# Antibody mutations at a surface of the flagellar repressor FlbT

The surface of *Caulobacter vibrioides* FlbT covered by the antibody had two parts: the N-terminus with its neighbouring strands and loops, and a helical face mixing hydrophobic and charged side chains. FlbT is a probable repressor of flagellum biosynthesis. All structures and binding effects described here came from computed models of the complex, and none was measured.

Target sequence: MPLKLSLKPGEKFVLNGAVVQNGDRRGVLVLQNKASVLREKDIMQPDQVTTPARHIYFPVMMMYLDEVGAEKFYEEFATRLNEFMGVVRNPVVLQDCIAISKHVMAREYYKALMLSRKLIEYEDERLGHVSSGVSAGGDAG

Starting antibody Fv: VH: QITLKESGPTLVKPTQTLTLTCTVSGFSLTFNDVNWIRQPPGKALEWLGVIDNIGIKYYNAAFMSRLTITKDNSKNQVVLTMNNMDPVDTATYYCARDSGDERPHTFAYWGQGTLVTVSS VL: DIQMTQSPSSLSASVGDRVTITCKASQDNGYAFAWYQQKPGKAPKLLIYDAFFHNTGVPDRFSGSGYGTDFTFTISSLQPEDIATYFCQQKSDSGITFGQGTKLEIK

Predicted complex (target, then binder):
């Protein structure tokens, strides 16, 4: 079954490493074959890099977006991943960190990016758990 | 709140045509895909097909010769038509919305299902 | 031809046990793989999407992993309310395929 992408006006996404931006109108793309896609919600802007896991995600995303120039992001990636691993005690999360490193070394940036997104979800659940004990939760659900 | 509900006959005779209607609420058929999935008693789920937000249809090859999915966006209805019913088609029939348009292959929202029995 | 191998077909375990269920897909899915729980007479409930992300409200004891064709679902500490049938889902060129299910019982 082909993958369908319903695109908002101006929405950006990545298709097999190519950055694509939709025009001024809603569009629909139908991918007839398997492809790697990164939707706008998964494209991180520099001002969104505000947490340890996001500091891992961002350089991996940049390596994915610019595979030819990927080497220049590796040192930042490695530094941030090592810092993150130094404070994490959950063995499953540590295994994920190791897998991210292996995928980056193998130039499998999409696989590394998806696992880096998993780190963000882990981080947000941990911070959300602490924050929900302190912050006023206005939204039920 | 997102809901889907299947309606139609619960008993069909062999060779007859089954018509089931999925009525949806809490989302628009112009932005979302609706799938039909069935489950024979005690057996695995079988995906039948999908109609997407712009009306393109994809059917499971095993059923495509006798299967039609249509919709009416203004009535919030998706209709399954399956010809030449046989006792092996006895199953609970579900309609389901996929979880999102970036990955239309998971189903977070299901109807309650309707059991359709095919017998003389 | 599309095939899905889910193992085991049935399983009994004690409360607190670690439970592992596997699926081998016939085609490469990347991370586009899902796990469902179904209790008798009910519609399936999505637990895991994109191989390892939790659907809303899913307890932490449920987890998934894998890529491509080999996928694993784990319950880290089995609870009494986890009695159900569990099954995987892949996408293929010809549509969507579900595993035959693993019936999980508590001893």
């Amino acid at each position: 079954m082909p993958l369908k992408l319903s695109l908002k006006p101006g929405e950006k996404f990545v298709l097999n490493g190519a950055v694509v931006q939709n025009g001024d109108r809603r569009g629909v793309l139908v991918l007839q074959n398997k492809a790697s896609v990164l939707r706008e919600k998964d494209i991180m802007q520099p001002d969104q890099v505000t947490t340890p896991a996001r500091h891992i995600y961002f350089p991996v995303m940049m390596m994915y977006l610019d595979e030819v120039g990927a080497e220049k992001f590796y040192e930042e990636f490695a530094t941030r991943l090592n810092e993150f691993m130094g404070v994490v005690r959950n063995p499953v999360v540590l295994q994920d960190c190791i897998a991210i490193s292996k995928h980056v070394m193998a130039r499998e940036y999409y696989k590394a990016l998806m696992l880096s997104r998993k780190l963000i979800e882990y981080e947000d659940e941990r911070l959300g758990h602490v924050s929900s004990g302190v912050s006023a939760g206005g939204d039920a659900g | 709140q997102i809901t889907l509900k299947e309606s139609g006959p619960t008993l069909v005779k062999p060779t007859q045509t089954l018509t089931l209607t999925c009525t949806v609420s809490g989302f628009s058929l112009t932005f979302n895909d609706v799938n039909w999935i069935r489950q024979p008693p005690g057996k695995a789920l079988e995906w039948l097909g999908v109609i997407d937000n712009i009306g393109i249809k994809y059917y499971n090859a095993a059923f495509m010769s006798r299967l039609t999915i249509t919709k009416d966006n203004s009535k919030n209805q998706v209709v399954l038509t399956m010809n030449n019913m046989d006792p092996v088609d006895t199953a609970t029939y579900y309609c389901a919305r996929d979880s999102g348009d970036e990955r239309p292959h998971t189903f977070a929202y299901w109807g309650q299902g309707t059991l359709v029995t095919v017998s003389s | 031809d599309i095939q899905m191998t889910q193992s085991p077909s049935s399983l009994s375990a004690s409360v607190g046990d670690r439970v592992t269920i596997t699926c081998k897909a016939s085609q490469d899915n990347g991370y586009a793989f899902a796990w469902y729980q179904q209790k008798p007479g009910k519609a399936p409930k999505l637990l895991i999407y994109d191989a390892f992300f939790h659907n809303t409200g899913v307890p932490d004891r449920f987890s998934g992993s894998g890529y491509g064709t080999d996928f694993t679902f784990t319950i880290s500490s089995l609870q009494p309310e986890d009695i159900a049938t569990y099954f995987c889902q892949q996408k293929s060129d010809s549509g969507i395929t579900f595993g035959q299910g693993t019936k999980l019982e508590i001893k």

The prefixes H: and L: mark the antibody's heavy and light chains, and unprefixed residues belong to FlbT. Numbering is sequential along each chain and follows no antibody scheme. Each mutant was built on the running best, initially the starting Fv, and compared with it.

## 1. L:S94N

The CDR-L3 serine L:S94 became asparagine. Its original contacts were unknown, because the starting Fv could not be placed reliably on FlbT. The mutant's predicted binding was just as poor, and the added amide left the placement uncertain.

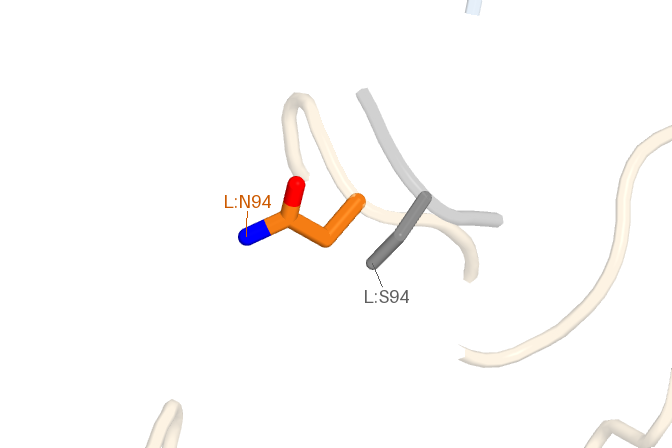
L:S94N, with no target residue close enough to draw; close-ups show old side chains in gray, new ones in orange and target residues in blue. Dashes in these pictures mark polar contacts in a single prediction; the text goes by what most predictions agree on, which may be fewer bonds.

## 2. L:D93I

The adjacent aspartate, L:D93, became a hydrophobic isoleucine. Mutant and running best were predicted to bind equally poorly. Removing this charge did not yield a credible complex.

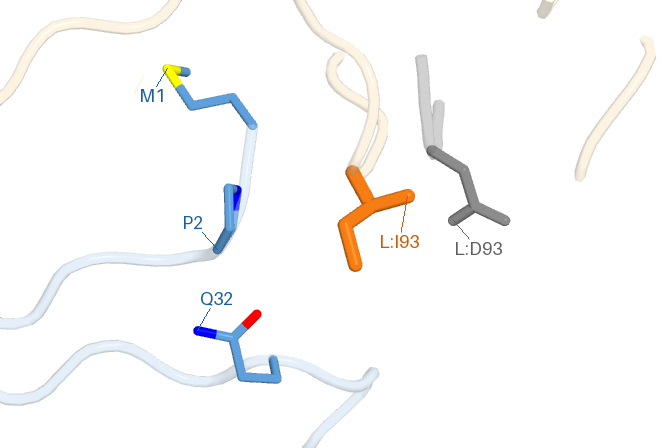
L:D93I with target residues M1, P2 and Q32.

## 3. L:G95Y

Tyrosine replaced the flexible glycine L:G95, also in CDR-L3. In silico, affinity was unaltered, and no dependable contacts could be assigned to the ring.

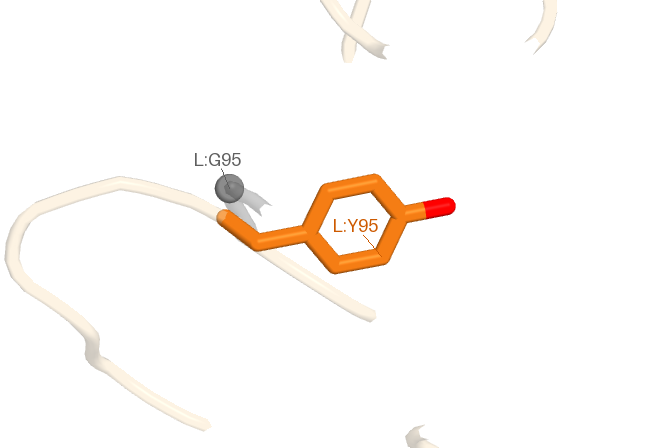
L:G95Y, with the earlier binder overlaid on the new pose and no target residue in range.

## 4. H:E102Y and L:K91W

Two charged residues, in CDR-H3 and CDR-L3 respectively, became aromatic. The modelled antibody appeared to bind as poorly as before. The extra aromatic surface did not settle its position.

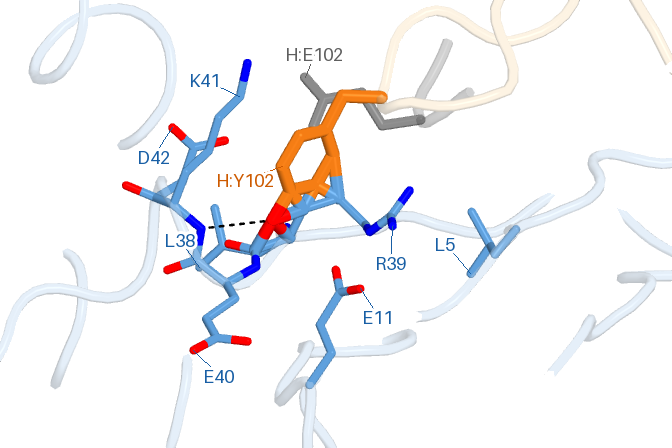
H:E102Y with target residues including L5, R39 and K41.

## 5. L:K91F

The lysine L:K91 alone became phenylalanine. The computed interface was no better, and there was still no trustworthy structure to interpret.

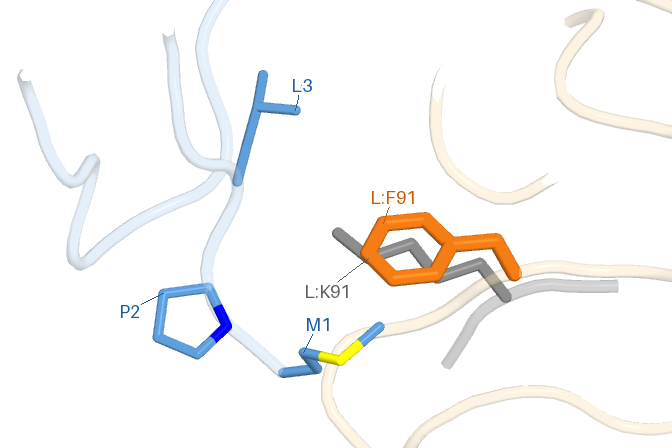
L:K91F with target residues M1, P2 and L3.

## 6. H:I54N

In CDR-H2, isoleucine gave way to a polar asparagine of similar size. Predicted binding matched that of the running best, and the binding mode remained unresolved.

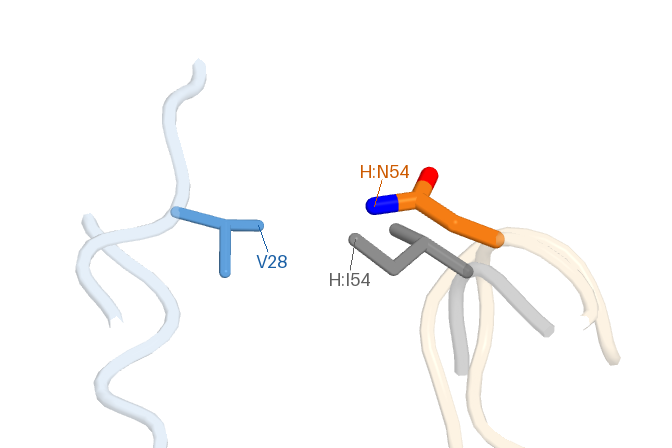
H:I54N with target residue V28.

## 7. L:Y31L and L:D93I

Leucine replaced a CDR-L1 tyrosine, together with the isoleucine tried earlier in CDR-L3. The pair was not expected to alter affinity. Placement stayed doubtful, and the starting Fv remained the running best.

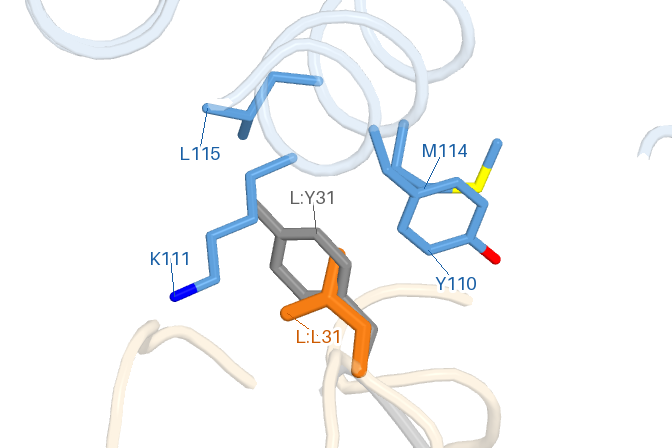
L:Y31L with target residues Y110, K111, M114 and L115.

## 8. H:P104E

The CDR-H3 proline H:P104 became glutamate. The modelled antibody appeared to bind far more tightly and became the running best. Contacts could now be read, yet H:E104 made no consistent ones with FlbT. The effect was probably indirect: proline restricts the backbone, and glutamate may have allowed a loop shape better suited to the target.

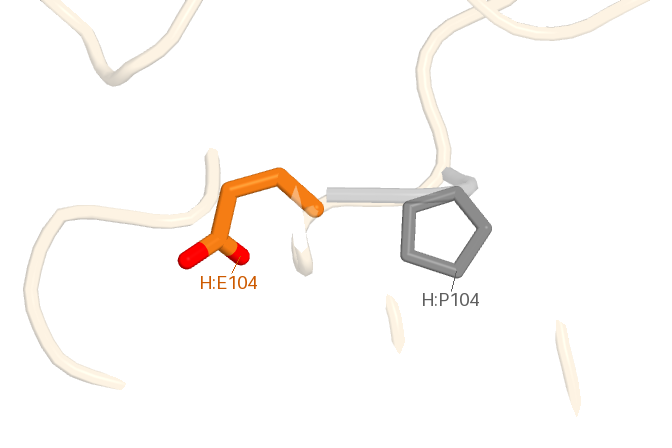
H:P104E, with the earlier binder overlaid on the new pose and no target residue in range.

## 9. H:L29D and H:N32D

Aspartates replaced two CDR-H1 residues, neither in regular contact with FlbT. The predicted interface was about as good as before, and the pair was not kept. The antibody shifted and H:I54 came to rest against V28, but neither aspartate found a partner on the target.

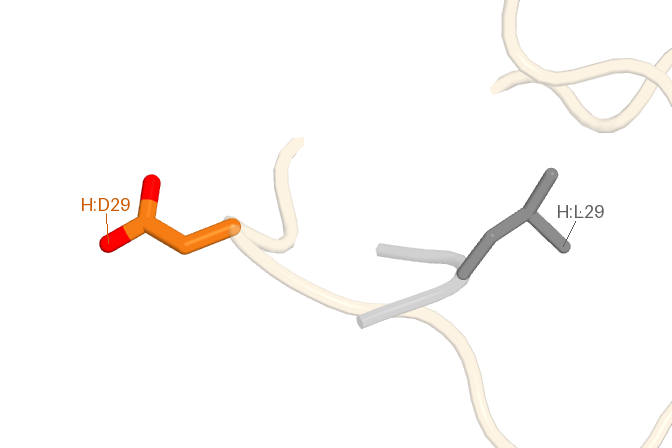
H:L29D, with the earlier binder overlaid on the new pose and no target residue in range.

## 10. H:T106A and L:G30D

H:T106 in CDR-H3, which had no lasting target contact, became alanine, while L:G30 in CDR-L1, which grazed K111, became aspartate. The mutant was predicted to bind tighter than the running best and replaced it.

L:D30 lay against Y110, and the framework residue L:Y67 met K102, although H:E102 lost its salt bridge to K41. H:A106 did not engage FlbT. A closer fit to the helical face may explain the gain, but neither mutation was tested alone.

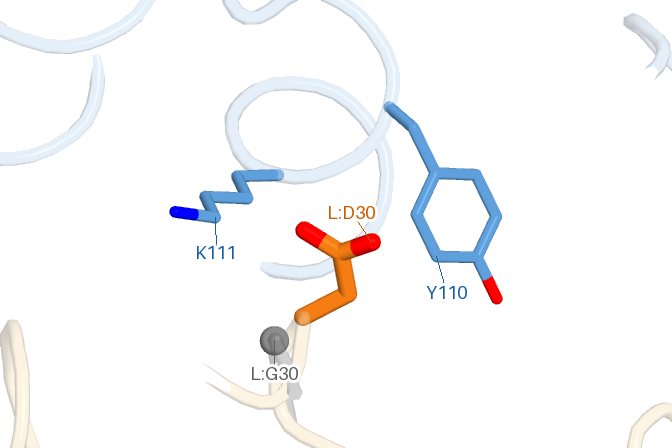
L:G30D with target residues Y110 and K111.

## 11. H:E102Y

H:E102, which only brushed K4 and R39, became tyrosine. In silico, this lowered affinity, and glutamate was retained.

The ring packed against L3, L5, V37 and R39, and the tyrosine hydrogen-bonded to the V37 backbone. Hydrogen bonds also joined H:T30 to R26 and H:N53 to S6, and H:R97 formed a salt bridge with D139. However, H:R103 lost its packing on L3, as did L:Y67 on K102. The bulky ring may have disturbed more useful interactions, though the contacts alone did not explain the decline.

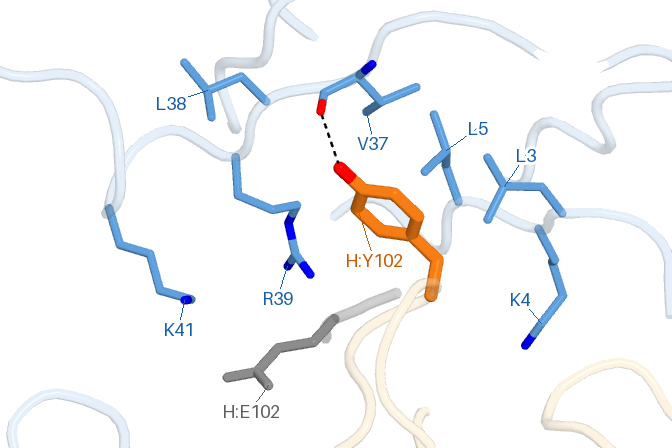
H:E102Y with target residues including L3, L5, V37 and R39.

## 12. H:R103D and L:K91G

H:R103 in CDR-H3 became aspartate, and L:K91 became glycine. The arginine had rested on L3 and Y110 and hydrogen-bonded to Y64 and the V37 backbone, while the lysine had lain against M1. The modelled mutant appeared to bind far less tightly and was discarded.

It could no longer be positioned with confidence. Aspartate lacks arginine's reach and hydrogen-bond donors, and glycine has no side chain to pack, so either mutation could have been responsible.

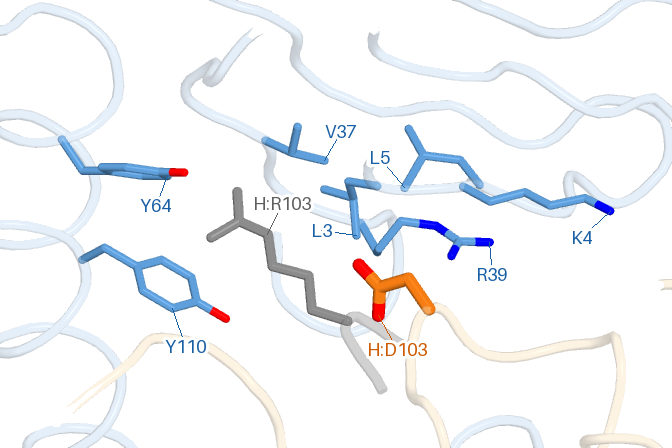
H:R103D with target residues including L3, V37, Y64 and Y110.

## 13. H:L29D

H:L29, still without a regular target contact, became aspartate on its own. The computed interface bound about the same, so leucine stayed. H:D29 formed a salt bridge with R26, and H:F31 met S6. H:R103 traded packing on L3 for V37 and gained a hydrogen bond to Y110. The new ion pair may merely have repaid the cost of shedding water from its charges.

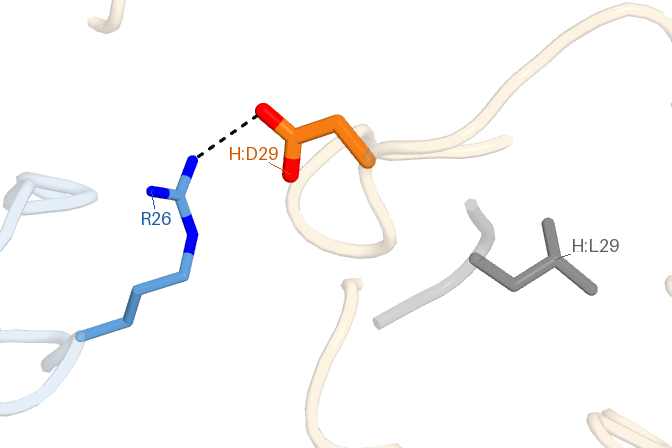
H:L29D with target residue R26, the earlier binder overlaid on the new pose.

## 14. H:N32Y and L:F53M

Tyrosine replaced H:N32, which had no persistent contact, and methionine replaced L:F53 in CDR-L2, whose ring lay across R117, K118 and E121. The mutant was predicted to bind far more weakly than the running best and was dropped.

No reliable complex remained. Flexible methionine may have been a poor substitute for a flat ring against these long side chains, or tyrosine may have crowded the heavy-chain loops. The two effects could not be separated.

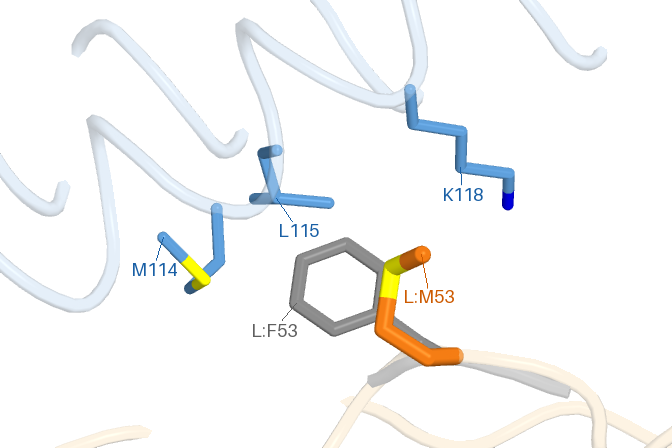
L:F53M with target residues M114, L115 and K118, the earlier binder overlaid on the new pose.

## 15. H:N53L

H:N53 in CDR-H2, in glancing contact with K4 and V28, became leucine. In silico, affinity rose, and the mutant became the running best. Leucine packed against both strand residues. Its nonpolar side chain probably matched the valine and the hydrocarbon stem of the lysine better than an amide did.

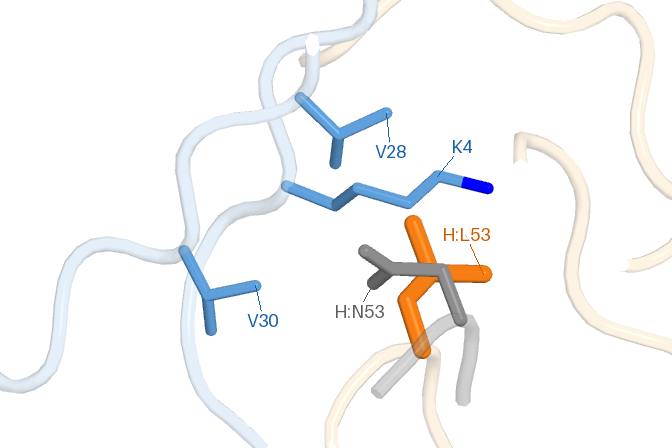
H:N53L with target residues K4, V28 and V30.

## 16. H:F31E

H:F31 in CDR-H1, which covered R26, G27 and V28, became glutamate. The modelled antibody appeared to bind about as tightly, and phenylalanine was kept.

Glutamate packed only on R26 and formed a salt bridge with it. H:L53 reached S6, H:I54 reached V28, and the H:G100 backbone hydrogen-bonded to S6, while L:Y31 lost M114 and L115. Gains near the strands seemed to offset losses on the helical face.

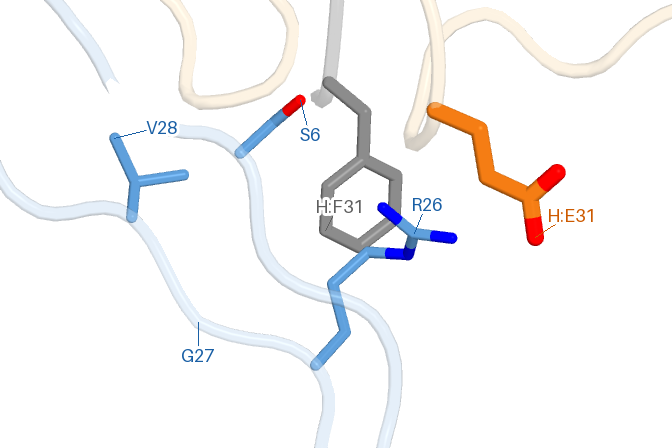
H:F31E with target residues S6, R26, G27 and V28.

## 17. L:D93I

Isoleucine again replaced L:D93, which now shared a backbone hydrogen bond with M1. The predicted interface was worse, so aspartate stayed. The backbone bond survived and H:E102 gained a hydrogen bond to the L3 backbone, but L:Y31 lost its packing on L115. Isoleucine may have added hydrophobic surface with nothing to cover, consistent with its failure to help earlier.

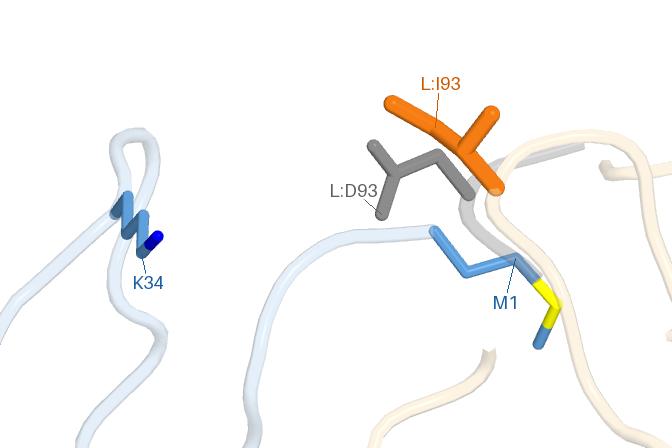
L:D93I with target residues M1 and K34.

## 18. H:E104I

H:E104, which had no stable contact with FlbT, became isoleucine. The mutant was predicted to bind more weakly than the running best and was not kept.

Isoleucine did not engage the target either. H:D52 gained a salt bridge to K4, H:I54 met V30 and L:D30 met K111, but packing was lost between H:Y58 and P2, H:E102 and L3, and L:Y31 and M114. Since both proline and β-branched isoleucine fared worse than glutamate, this position probably acted through loop shape or charge.

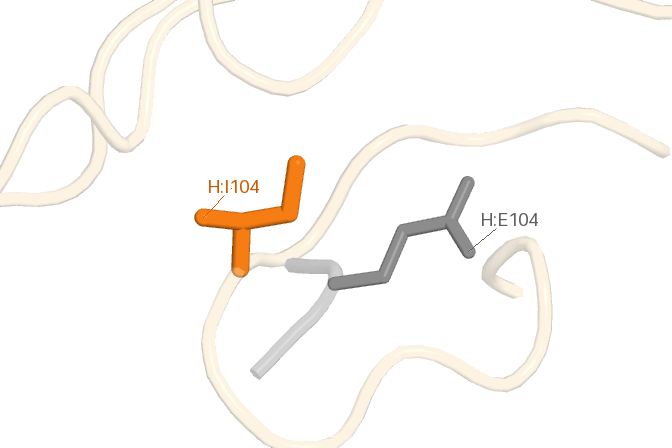
H:E104I, with no target residue close enough to draw.

## What the predictions favored

The best design overall carried H:N53L, H:P104E, H:T106A and L:G30D. It was predicted to bind far better than the starting Fv, with moderate confidence in its interface.

Final sequence: VH: QITLKESGPTLVKPTQTLTLTCTVSGFSLTFNDVNWIRQPPGKALEWLGVIDLIGIKYYNAAFMSRLTITKDNSKNQVVLTMNNMDPVDTATYYCARDSGDEREHAFAYWGQGTLVTVSS VL: DIQMTQSPSSLSASVGDRVTITCKASQDNDYAFAWYQQKPGKAPKLLIYDAFFHNTGVPDRFSGSGYGTDFTFTISSLQPEDIATYFCQQKSDSGITFGQGTKLEIK

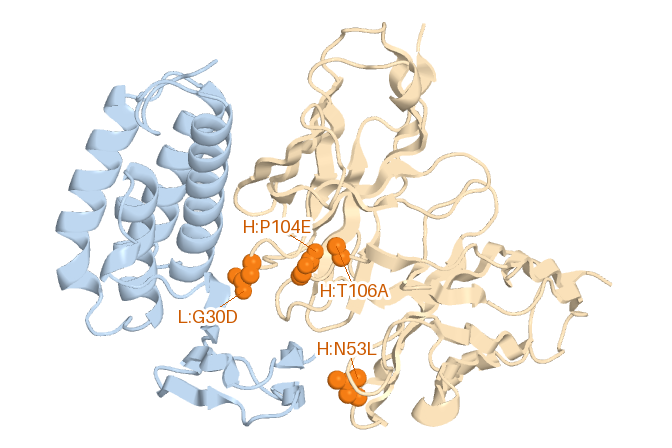
The final complex, with FlbT in pale blue, the antibody in pale orange and side chains that differ from the start as orange spheres.

On the N-terminus and strands, the predictions favored nonpolar packing: leucine at H:53 against K4 and V28, with the aromatics H:W47 and H:Y58 over M1. Position H:31 accepted either phenylalanine or glutamate beside R26. In CDR-H3, the preferred arrangement had glutamate at H:102 paired with R39, arginine at H:103 reaching V37, Y64 and Y110, and glutamate at H:104 despite its lack of target contact.

On the helical face, the favored design relied on light-chain aromatics. L:Y31 lay on H103, K111, M114 and L115, L:F52 on L115 and K118, L:F53 on R117, K118 and E121, and L:Y67 on A99, K102 and H103. Aspartates accompanied them, with L:D28 paired to K111 and L:D30 against Y110.

The models argued against proline or isoleucine at H:104, tyrosine at H:102 and isoleucine at L:93. They strongly disfavored the double mutants that removed H:R103 or L:F53. New salt bridges to R26 brought no predicted benefit, and added contacts alone were a poor guide to predicted affinity.